Scientist: The target is archaeal ribonuclease P protein component 1: MKINPQNILQHELIGLRTEVEDSTNKEVEGLFGTVVDETRNMLVIKNTSGKDKKIPKAGTTFVFELPEVKVRLRGDMLVSRPEDRIKK

The starting binder is a nanobody, numbered sequentially along its chain: QWQLVESGGGLVQAGGSLRLSCTASGFAVSDDSNGWYRQTAGNEREWVASIDDGGNTNYADSVKGRFTISRDNAKNTVYLQMNSLKPEDTAVYYCAAFTYRNKVVFIYWGQGTPVTVSS

Predicted structure:
Amino acid sequence: MKINPQNILQHELIGLRTEVEDSTNKEVEGLFGTVVDETRNMLVIKNTSGKDKKIPKAGTTFVFELPEVKVRLRGDMLVSRPEDRIKK
Amino acid sequence: QWQLVESGGGLVQAGGSLRLSCTASGFAVSDDSNGWYRQTAGNEREWVASIDDGGNTNYADSVKGRFTISRDNAKNTVYLQMNSLKPEDTAVYYCAAFTYRNKVVFIYWGQGTPVTVSS
């Protein structure tokens, strides 16, 4: 299924470009890159310099780039194991 | 103040029906896409149904033919009619509004209304 704002909570996030818009850790605000891995509590984002950064889902607001729109999501909504969150 | 408030949840026997309502205040549902989601304890929030700004509807396979999403723009309210309910439909039901602002979609959530379907 094509990713959209309605299904993003149940969609694979690996490969999406994303930006950290707001975070309890202010050092990571503005981080932009591609999601390369996901765990229950973290997204791993490869930044523009090719470095992987582990970003907690909780307490972080992400803006994901989808094919036609951007979607702003509180990472708290994504706290789950990927195999349990993602629908086939 | 900006709010979504769900109502209409409760206890119902399998095979029964419920109608959930989601009333918005502080913004208009007519300008947005809207959806219903559900969540069981310890699990992720699952998409159930959506309605776009043109009135086109979509449903999860598990509810097709049993659930109907609709919107009354004059009452600023989104509905979910749930028929032929099954125990696996037991969940907290949340409504969502998908608001486009500055080329970004924001998702706003209600607080949820619990639905229990007994066998």

Where do they meet?

Colleague: All structures and binding effects here are computed, not measured. The binder's CDR3 loop pairs its backbone with a target strand at Lys70 and Arg72, and its side chains cover target Pro5, Gln6 and Val69 through Arg72. The binder's framework reaches target Gln6, Leu9, Gln10, Met77, Arg85 and Lys87.

Scientist: Each round edits the best binder so far, the baseline. What does Phe98Ser do in CDR3?

Colleague: Predicted binding is much weaker. Phe98 rests against target Pro5 and Gln6, and with serine the binder has no reliable placement. The small hydroxyl side chain probably cannot replace the ring's packing surface.

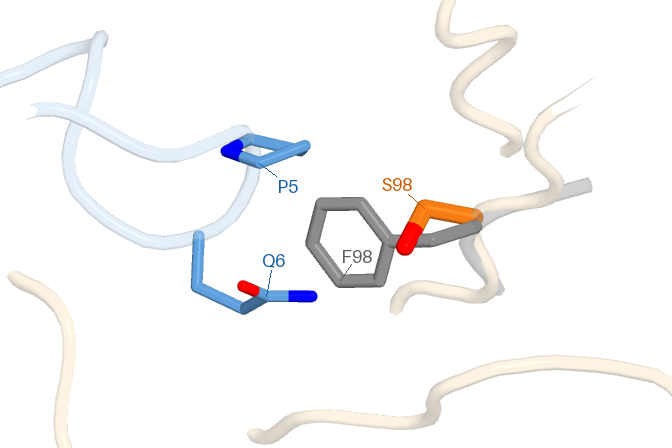
Phe98Ser overlaid on the earlier pose near target Pro5 and Gln6, with the old side chain gray, the new orange and target residues blue. These views use one predicted model apiece and draw its polar contacts as dashes; the description keeps to bonds found in a majority of the models.

Scientist: And Phe98Gln with Val105Ala, also in CDR3?

Colleague: The calculation strongly disfavors the pair. Val105 touches target Pro5 and Val69 while its backbone hydrogen-bonds to Lys70 and Arg72. Both edits remove nonpolar surface and no dependable pose emerges, but their effects cannot be separated.

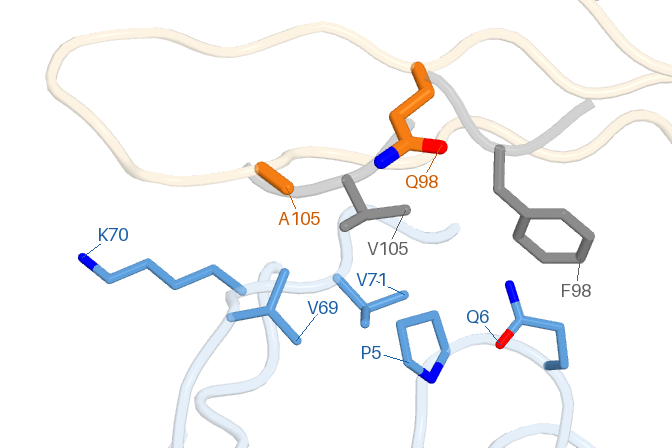
Phe98Gln and Val105Ala near target Pro5, Gln6 and Val69 through Val71.

Scientist: What about Val105Ile alone?

Colleague: The predicted effect is strongly negative. Isoleucine adds only a methylene group, yet the complex becomes uncertain. Space beside target Pro5 and Val69 may be tight.

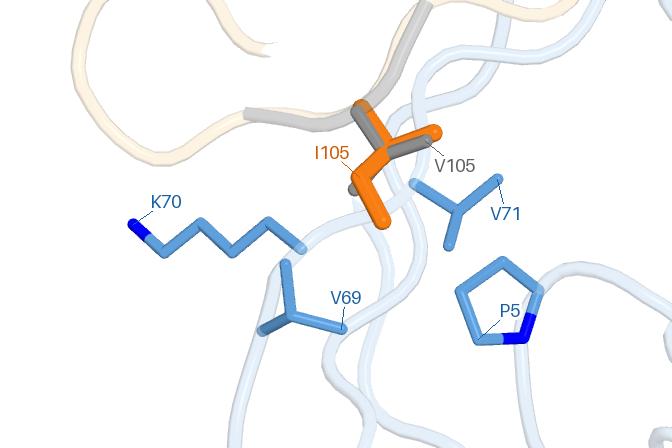
Val105Ile beside target Pro5 and Val69 through Val71.

Scientist: How do Ser33His in CDR1 and Ser50Ala in CDR2 fare together?

Colleague: Predicted binding is weaker. Both serines only graze target Gln6, and the variant's placement is too uncertain to show why it suffers.

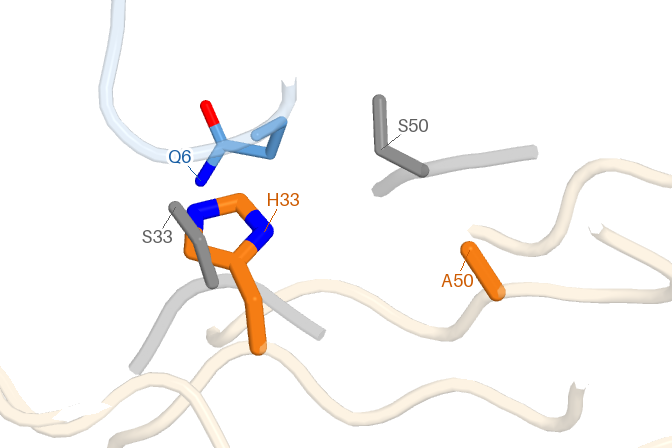
Ser33His and Ser50Ala around target Gln6.

Scientist: What happens with Phe106Asp in CDR3?

Colleague: Predicted binding is much stronger, and this becomes the baseline. Phenylalanine simply lies against target Arg72. Aspartate keeps that contact and adds a salt bridge, so pairing with the arginine's positive charge likely explains the gain.

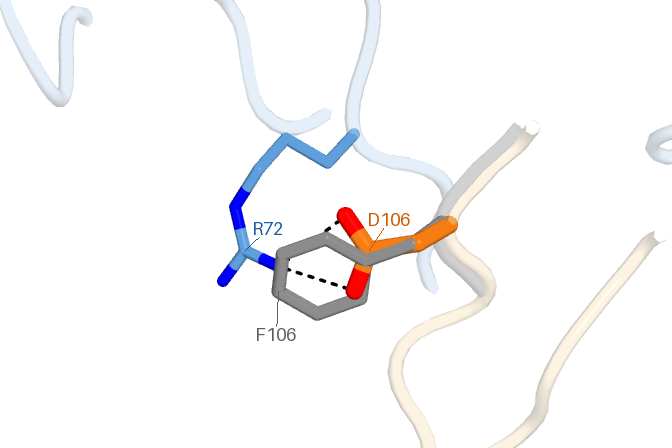
Phe106Asp next to target Arg72.

Scientist: And Ser50Gly with Val105Trp?

Colleague: This round is strongly disfavored by the calculation. In the baseline, Val105 nestles among target Pro5, Val69 and Val71, whereas the variant finds no convincing fit. Tryptophan may be too bulky, though glycine could also loosen CDR2.

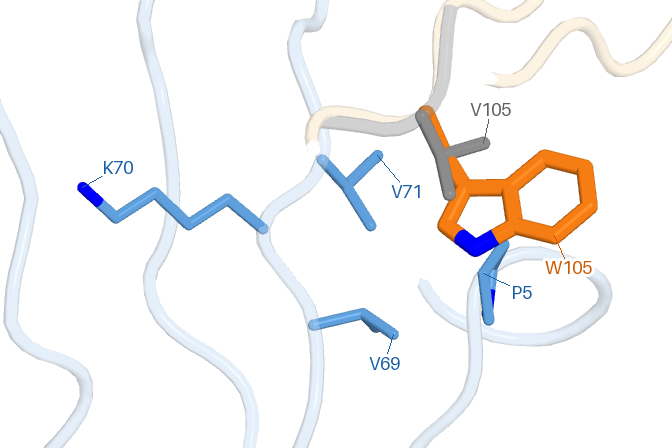
Val105Trp near target Pro5 and Val69 through Val71.

Scientist: What about Phe98Leu with Lys103Arg, both in CDR3?

Colleague: The predicted effect is negative. Leucine still meets target Pro5 and Gln6, and arginine keeps the backbone hydrogen bond to target Lys70. Elsewhere, binder Glu44 loses its hydrogen bond and packing with target Ser80. Leucine may cover proline less well than a flat ring, but neither edit is isolated.

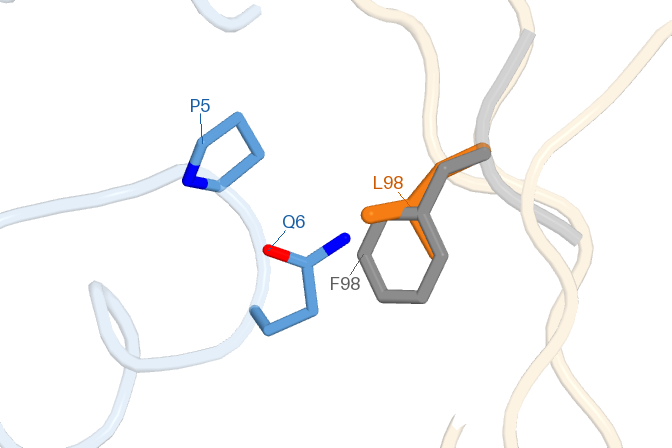
Phe98Leu beside target Pro5 and Gln6.

Scientist: How does Asp106Trp compare?

Colleague: It makes predicted binding much weaker. A neutral ring cannot keep the salt bridge to target Arg72, and no trustworthy pose results. That supports a preference for charge over bulk here.

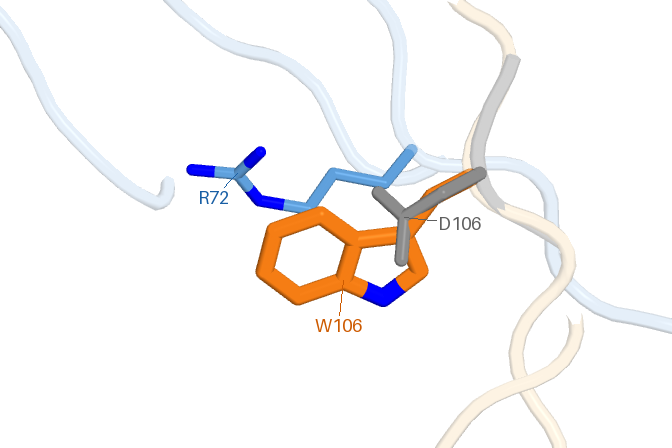
Asp106Trp next to target Arg72.

Scientist: What does Ser33Thr do?

Colleague: The calculation favors it, so it joins Asp106 in the baseline. Where serine only brushes target Gln6, threonine packs against it. Its extra methyl group plausibly fills a small gap.

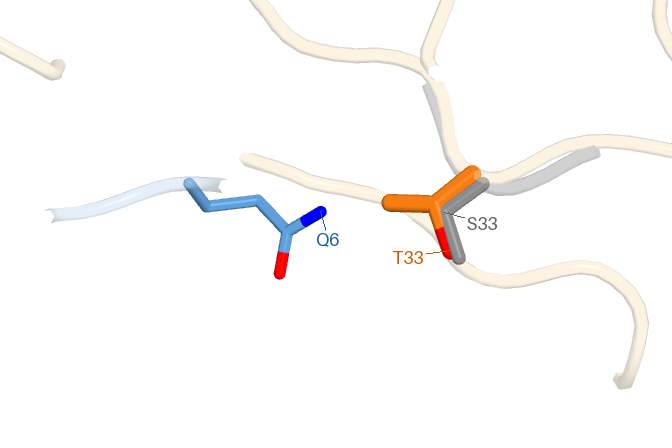
Ser33Thr beside target Gln6.

Scientist: And Asp32His in CDR1 with Thr99Asp in CDR3?

Colleague: The predicted effect is positive, and both carry forward. Neither position holds a steady target contact before or after. However, binder Tyr100 gains packing on target Pro5 and a hydrogen bond to Gln6, and binder Glu46 now touches target Gln10. Asp106 loses its packing on target Arg72 but keeps the salt bridge. The pair may act indirectly by reshaping the loops, with neither edit creditable alone.

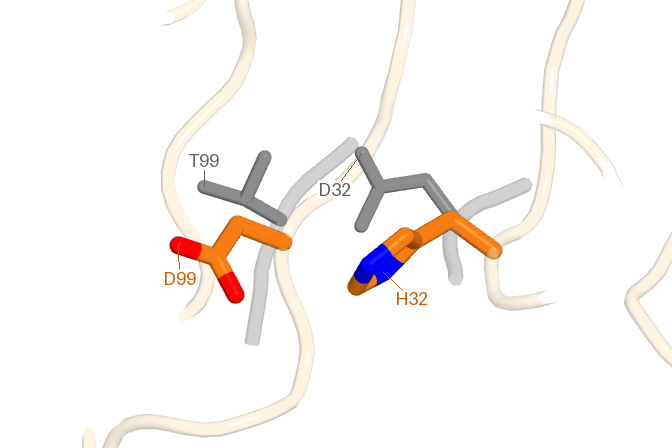
Asp32His and Thr99Asp, with no target residue close enough to draw.

Scientist: What comes of Tyr100Leu with Val104Thr in CDR3?

Colleague: Predicted binding is weaker. Leucine gives up tyrosine's contacts with target Pro5, Gln6 and Val69. Threonine retains valine's contacts with target Lys70, Val71 and Arg72 but loses Val63. Either loss could matter, and a backbone hydrogen bond gained between binder Lys103 and target Lys70 apparently does not compensate.

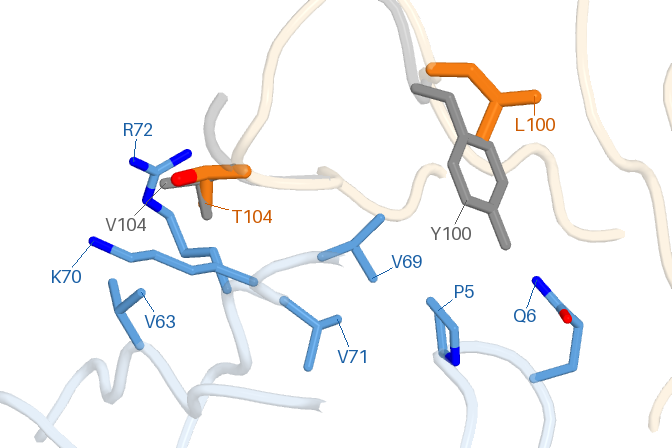
Tyr100Leu and Val104Thr among target Pro5, Gln6, Val63 and Val69 through Arg72.

Scientist: How about Thr33Gln with Val104Ala?

Colleague: The combination is disfavored by the calculation. Gln33 keeps the packing on target Gln6 and adds a hydrogen bond to it, and binder Ser50 bonds to it too. But alanine falls short of target Val63 and Val71, while binder Tyr100 loses its Gln6 bond and Val69 contact. Lost nonpolar packing may outweigh the polar gains.

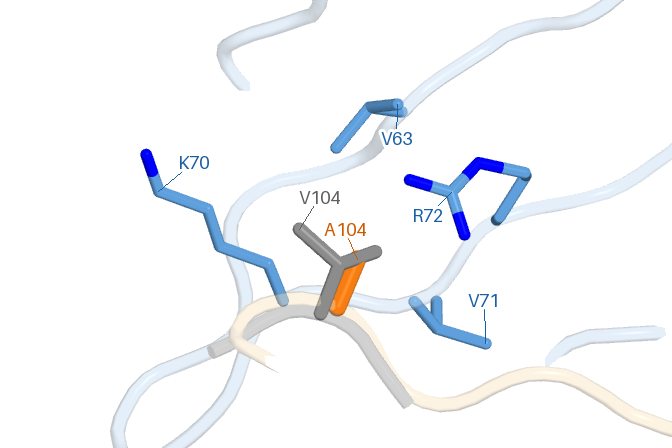
Val104Ala near target Val63 and Lys70 through Arg72.

Scientist: And Tyr100Ile with Asp106Thr?

Colleague: Together they have a large negative predicted effect. Isoleucine holds none of tyrosine's contacts, and threonine trades the salt bridge to target Arg72 for a hydrogen bond. Binder Thr33 also slips off target Gln6, and Val104 off target Val63 and Val71. New hydrogen bonds from binder Ser50 and Lys103 seem insufficient to offset this.

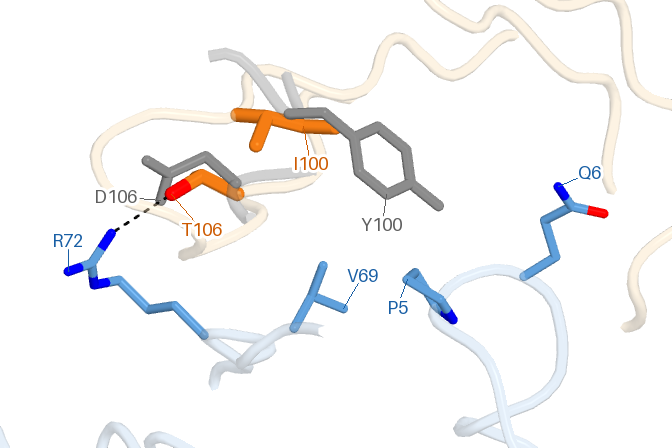
Tyr100Ile and Asp106Thr with target Pro5, Gln6, Val69 and Arg72.

Scientist: What about Phe98Tyr with Val104Leu?

Colleague: Predicted binding is far weaker. Both larger side chains keep the same target partners, and binder Lys103 gains its backbone bond to target Lys70. The contacts do not explain the drop.

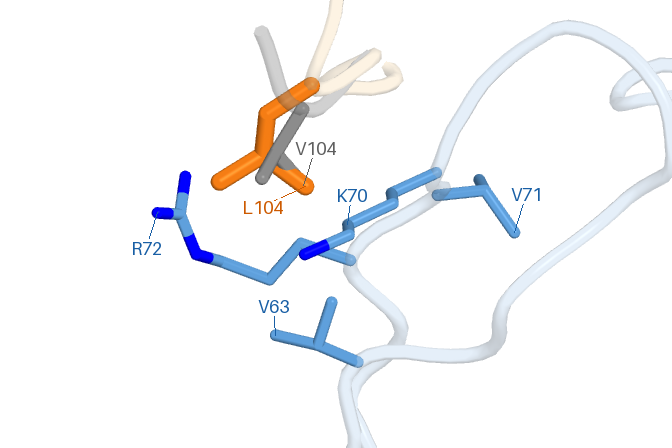
Val104Leu beside target Val63 and Lys70 through Arg72.

Scientist: How does Val105Asp fare?

Colleague: The calculation strongly disfavors it. Valine sits among the nonpolar target residues Pro5, Val69 and Val71, and the variant cannot be placed with confidence. Burying a carboxylate there would probably strip away its water without supplying a partner.

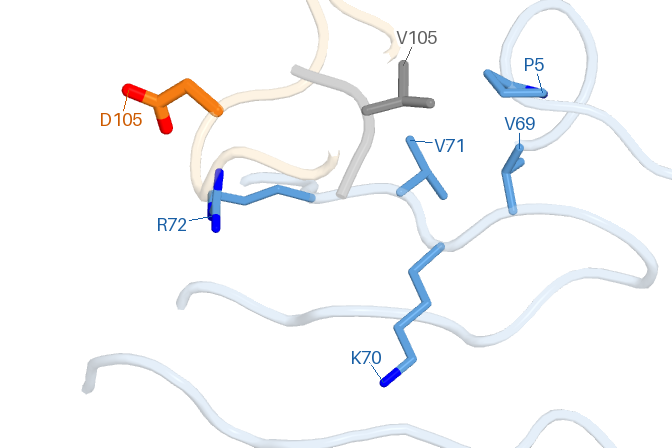
Val105Asp overlaid on the earlier pose near target Pro5 and Val69 through Arg72.

Scientist: And Phe98Tyr by itself?

Colleague: Predicted binding is much weaker. The ring still lies on target Pro5 and Gln6, so the contacts offer no explanation, though the added hydroxyl may be poorly accommodated. This edit could account for the drop seen alongside Val104Leu, leaving that leucine's own effect unknown.

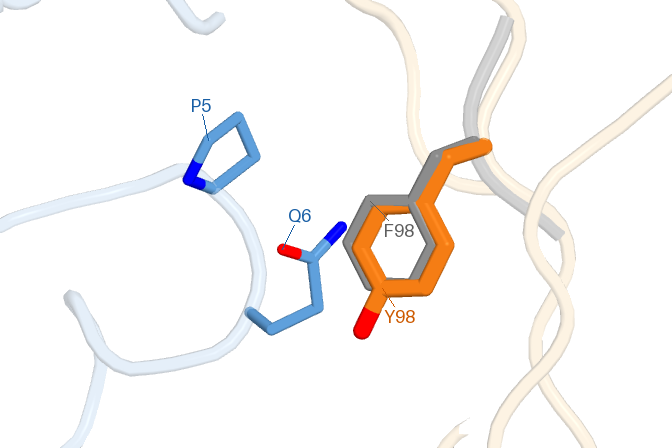
Phe98Tyr against target Pro5 and Gln6.

Scientist: What does Val105Ile do on the current baseline?

Colleague: Its predicted effect is negative. This time isoleucine retains valine's packing and backbone hydrogen bonds, but binder Tyr100 loses contact with target Val69. The extra bulk may nudge that neighbor aside.

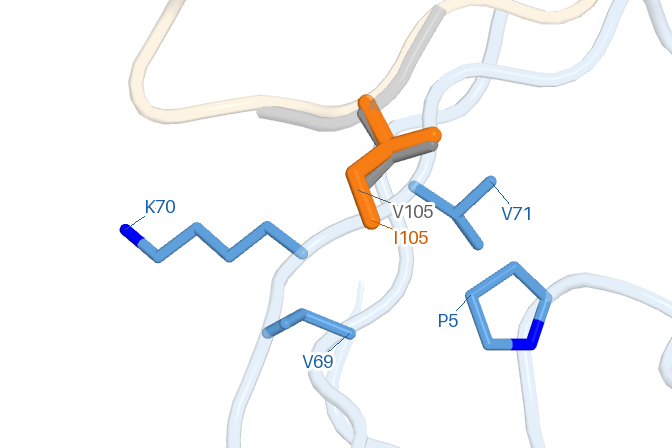
Val105Ile among target Pro5 and Val69 through Val71.

Scientist: And Thr33Asp?

Colleague: It is disfavored by the calculation. Aspartate replaces threonine's packing on target Gln6 with a hydrogen bond, and binder Tyr100 again loses target Val69. A compact, neutral side chain seems to suit this spot better.

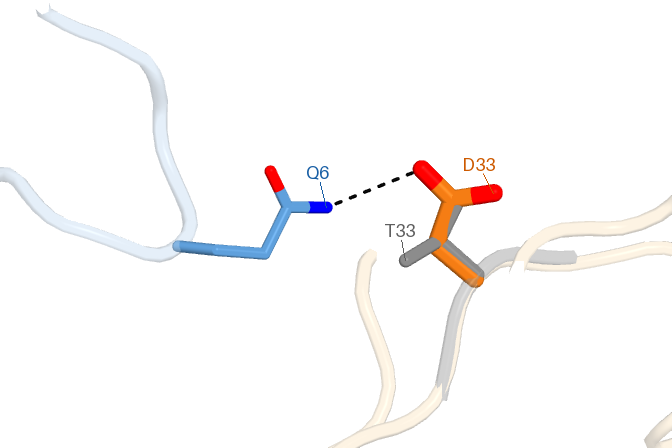
Thr33Asp next to target Gln6.

Scientist: Which design ranks highest overall?

Colleague: The one carrying Asp32His, Ser33Thr, Thr99Asp and Phe106Asp, with a confidently modelled interface and much stronger predicted binding than the start: QWQLVESGGGLVQAGGSLRLSCTASGFAVSDHTNGWYRQTAGNEREWVASIDDGGNTNYADSVKGRFTISRDNAKNTVYLQMNSLKPEDTAVYYCAAFDYRNKVVDIYWGQGTPVTVSS

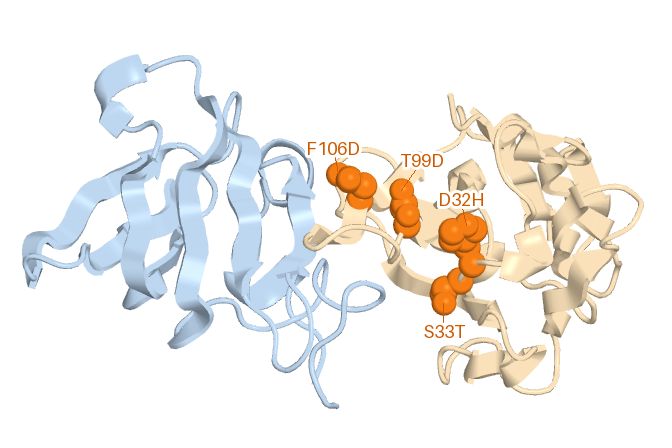
The whole final complex, with the target pale blue, the binder pale orange and side chains that differ from the start as orange spheres.

Scientist: So what does this target want from a binder?

Colleague: The predictions favor a CDR3 that pairs its backbone with target Lys70 and Arg72 and fits the nearby nonpolar surface closely. Binder position 105 prefers valine, with even isoleucine disfavored, and position 98 prefers phenylalanine over target Pro5 and Gln6. At 106, negatively charged aspartate facing target Arg72 gives the largest predicted gain, while threonine at 33 adds packing on target Gln6.

Binder Tyr100, spanning target Pro5, Gln6 and Val69, and Val104, reaching target Val63 and Val71, also look worth keeping, as do binder His32 and Asp99, although all that evidence comes from paired edits. Binder Ile107 and framework Tyr37, Glu44 through Trp47, and Trp109 complete the modelled interface, but no round tests them.

The calculations argue against extra bulk or a negative charge at 105, serine or tyrosine at 98, aromatic rings at 106 and aspartate at 33. Across these rounds, they favor preserving close packing over trading it for new hydrogen bonds.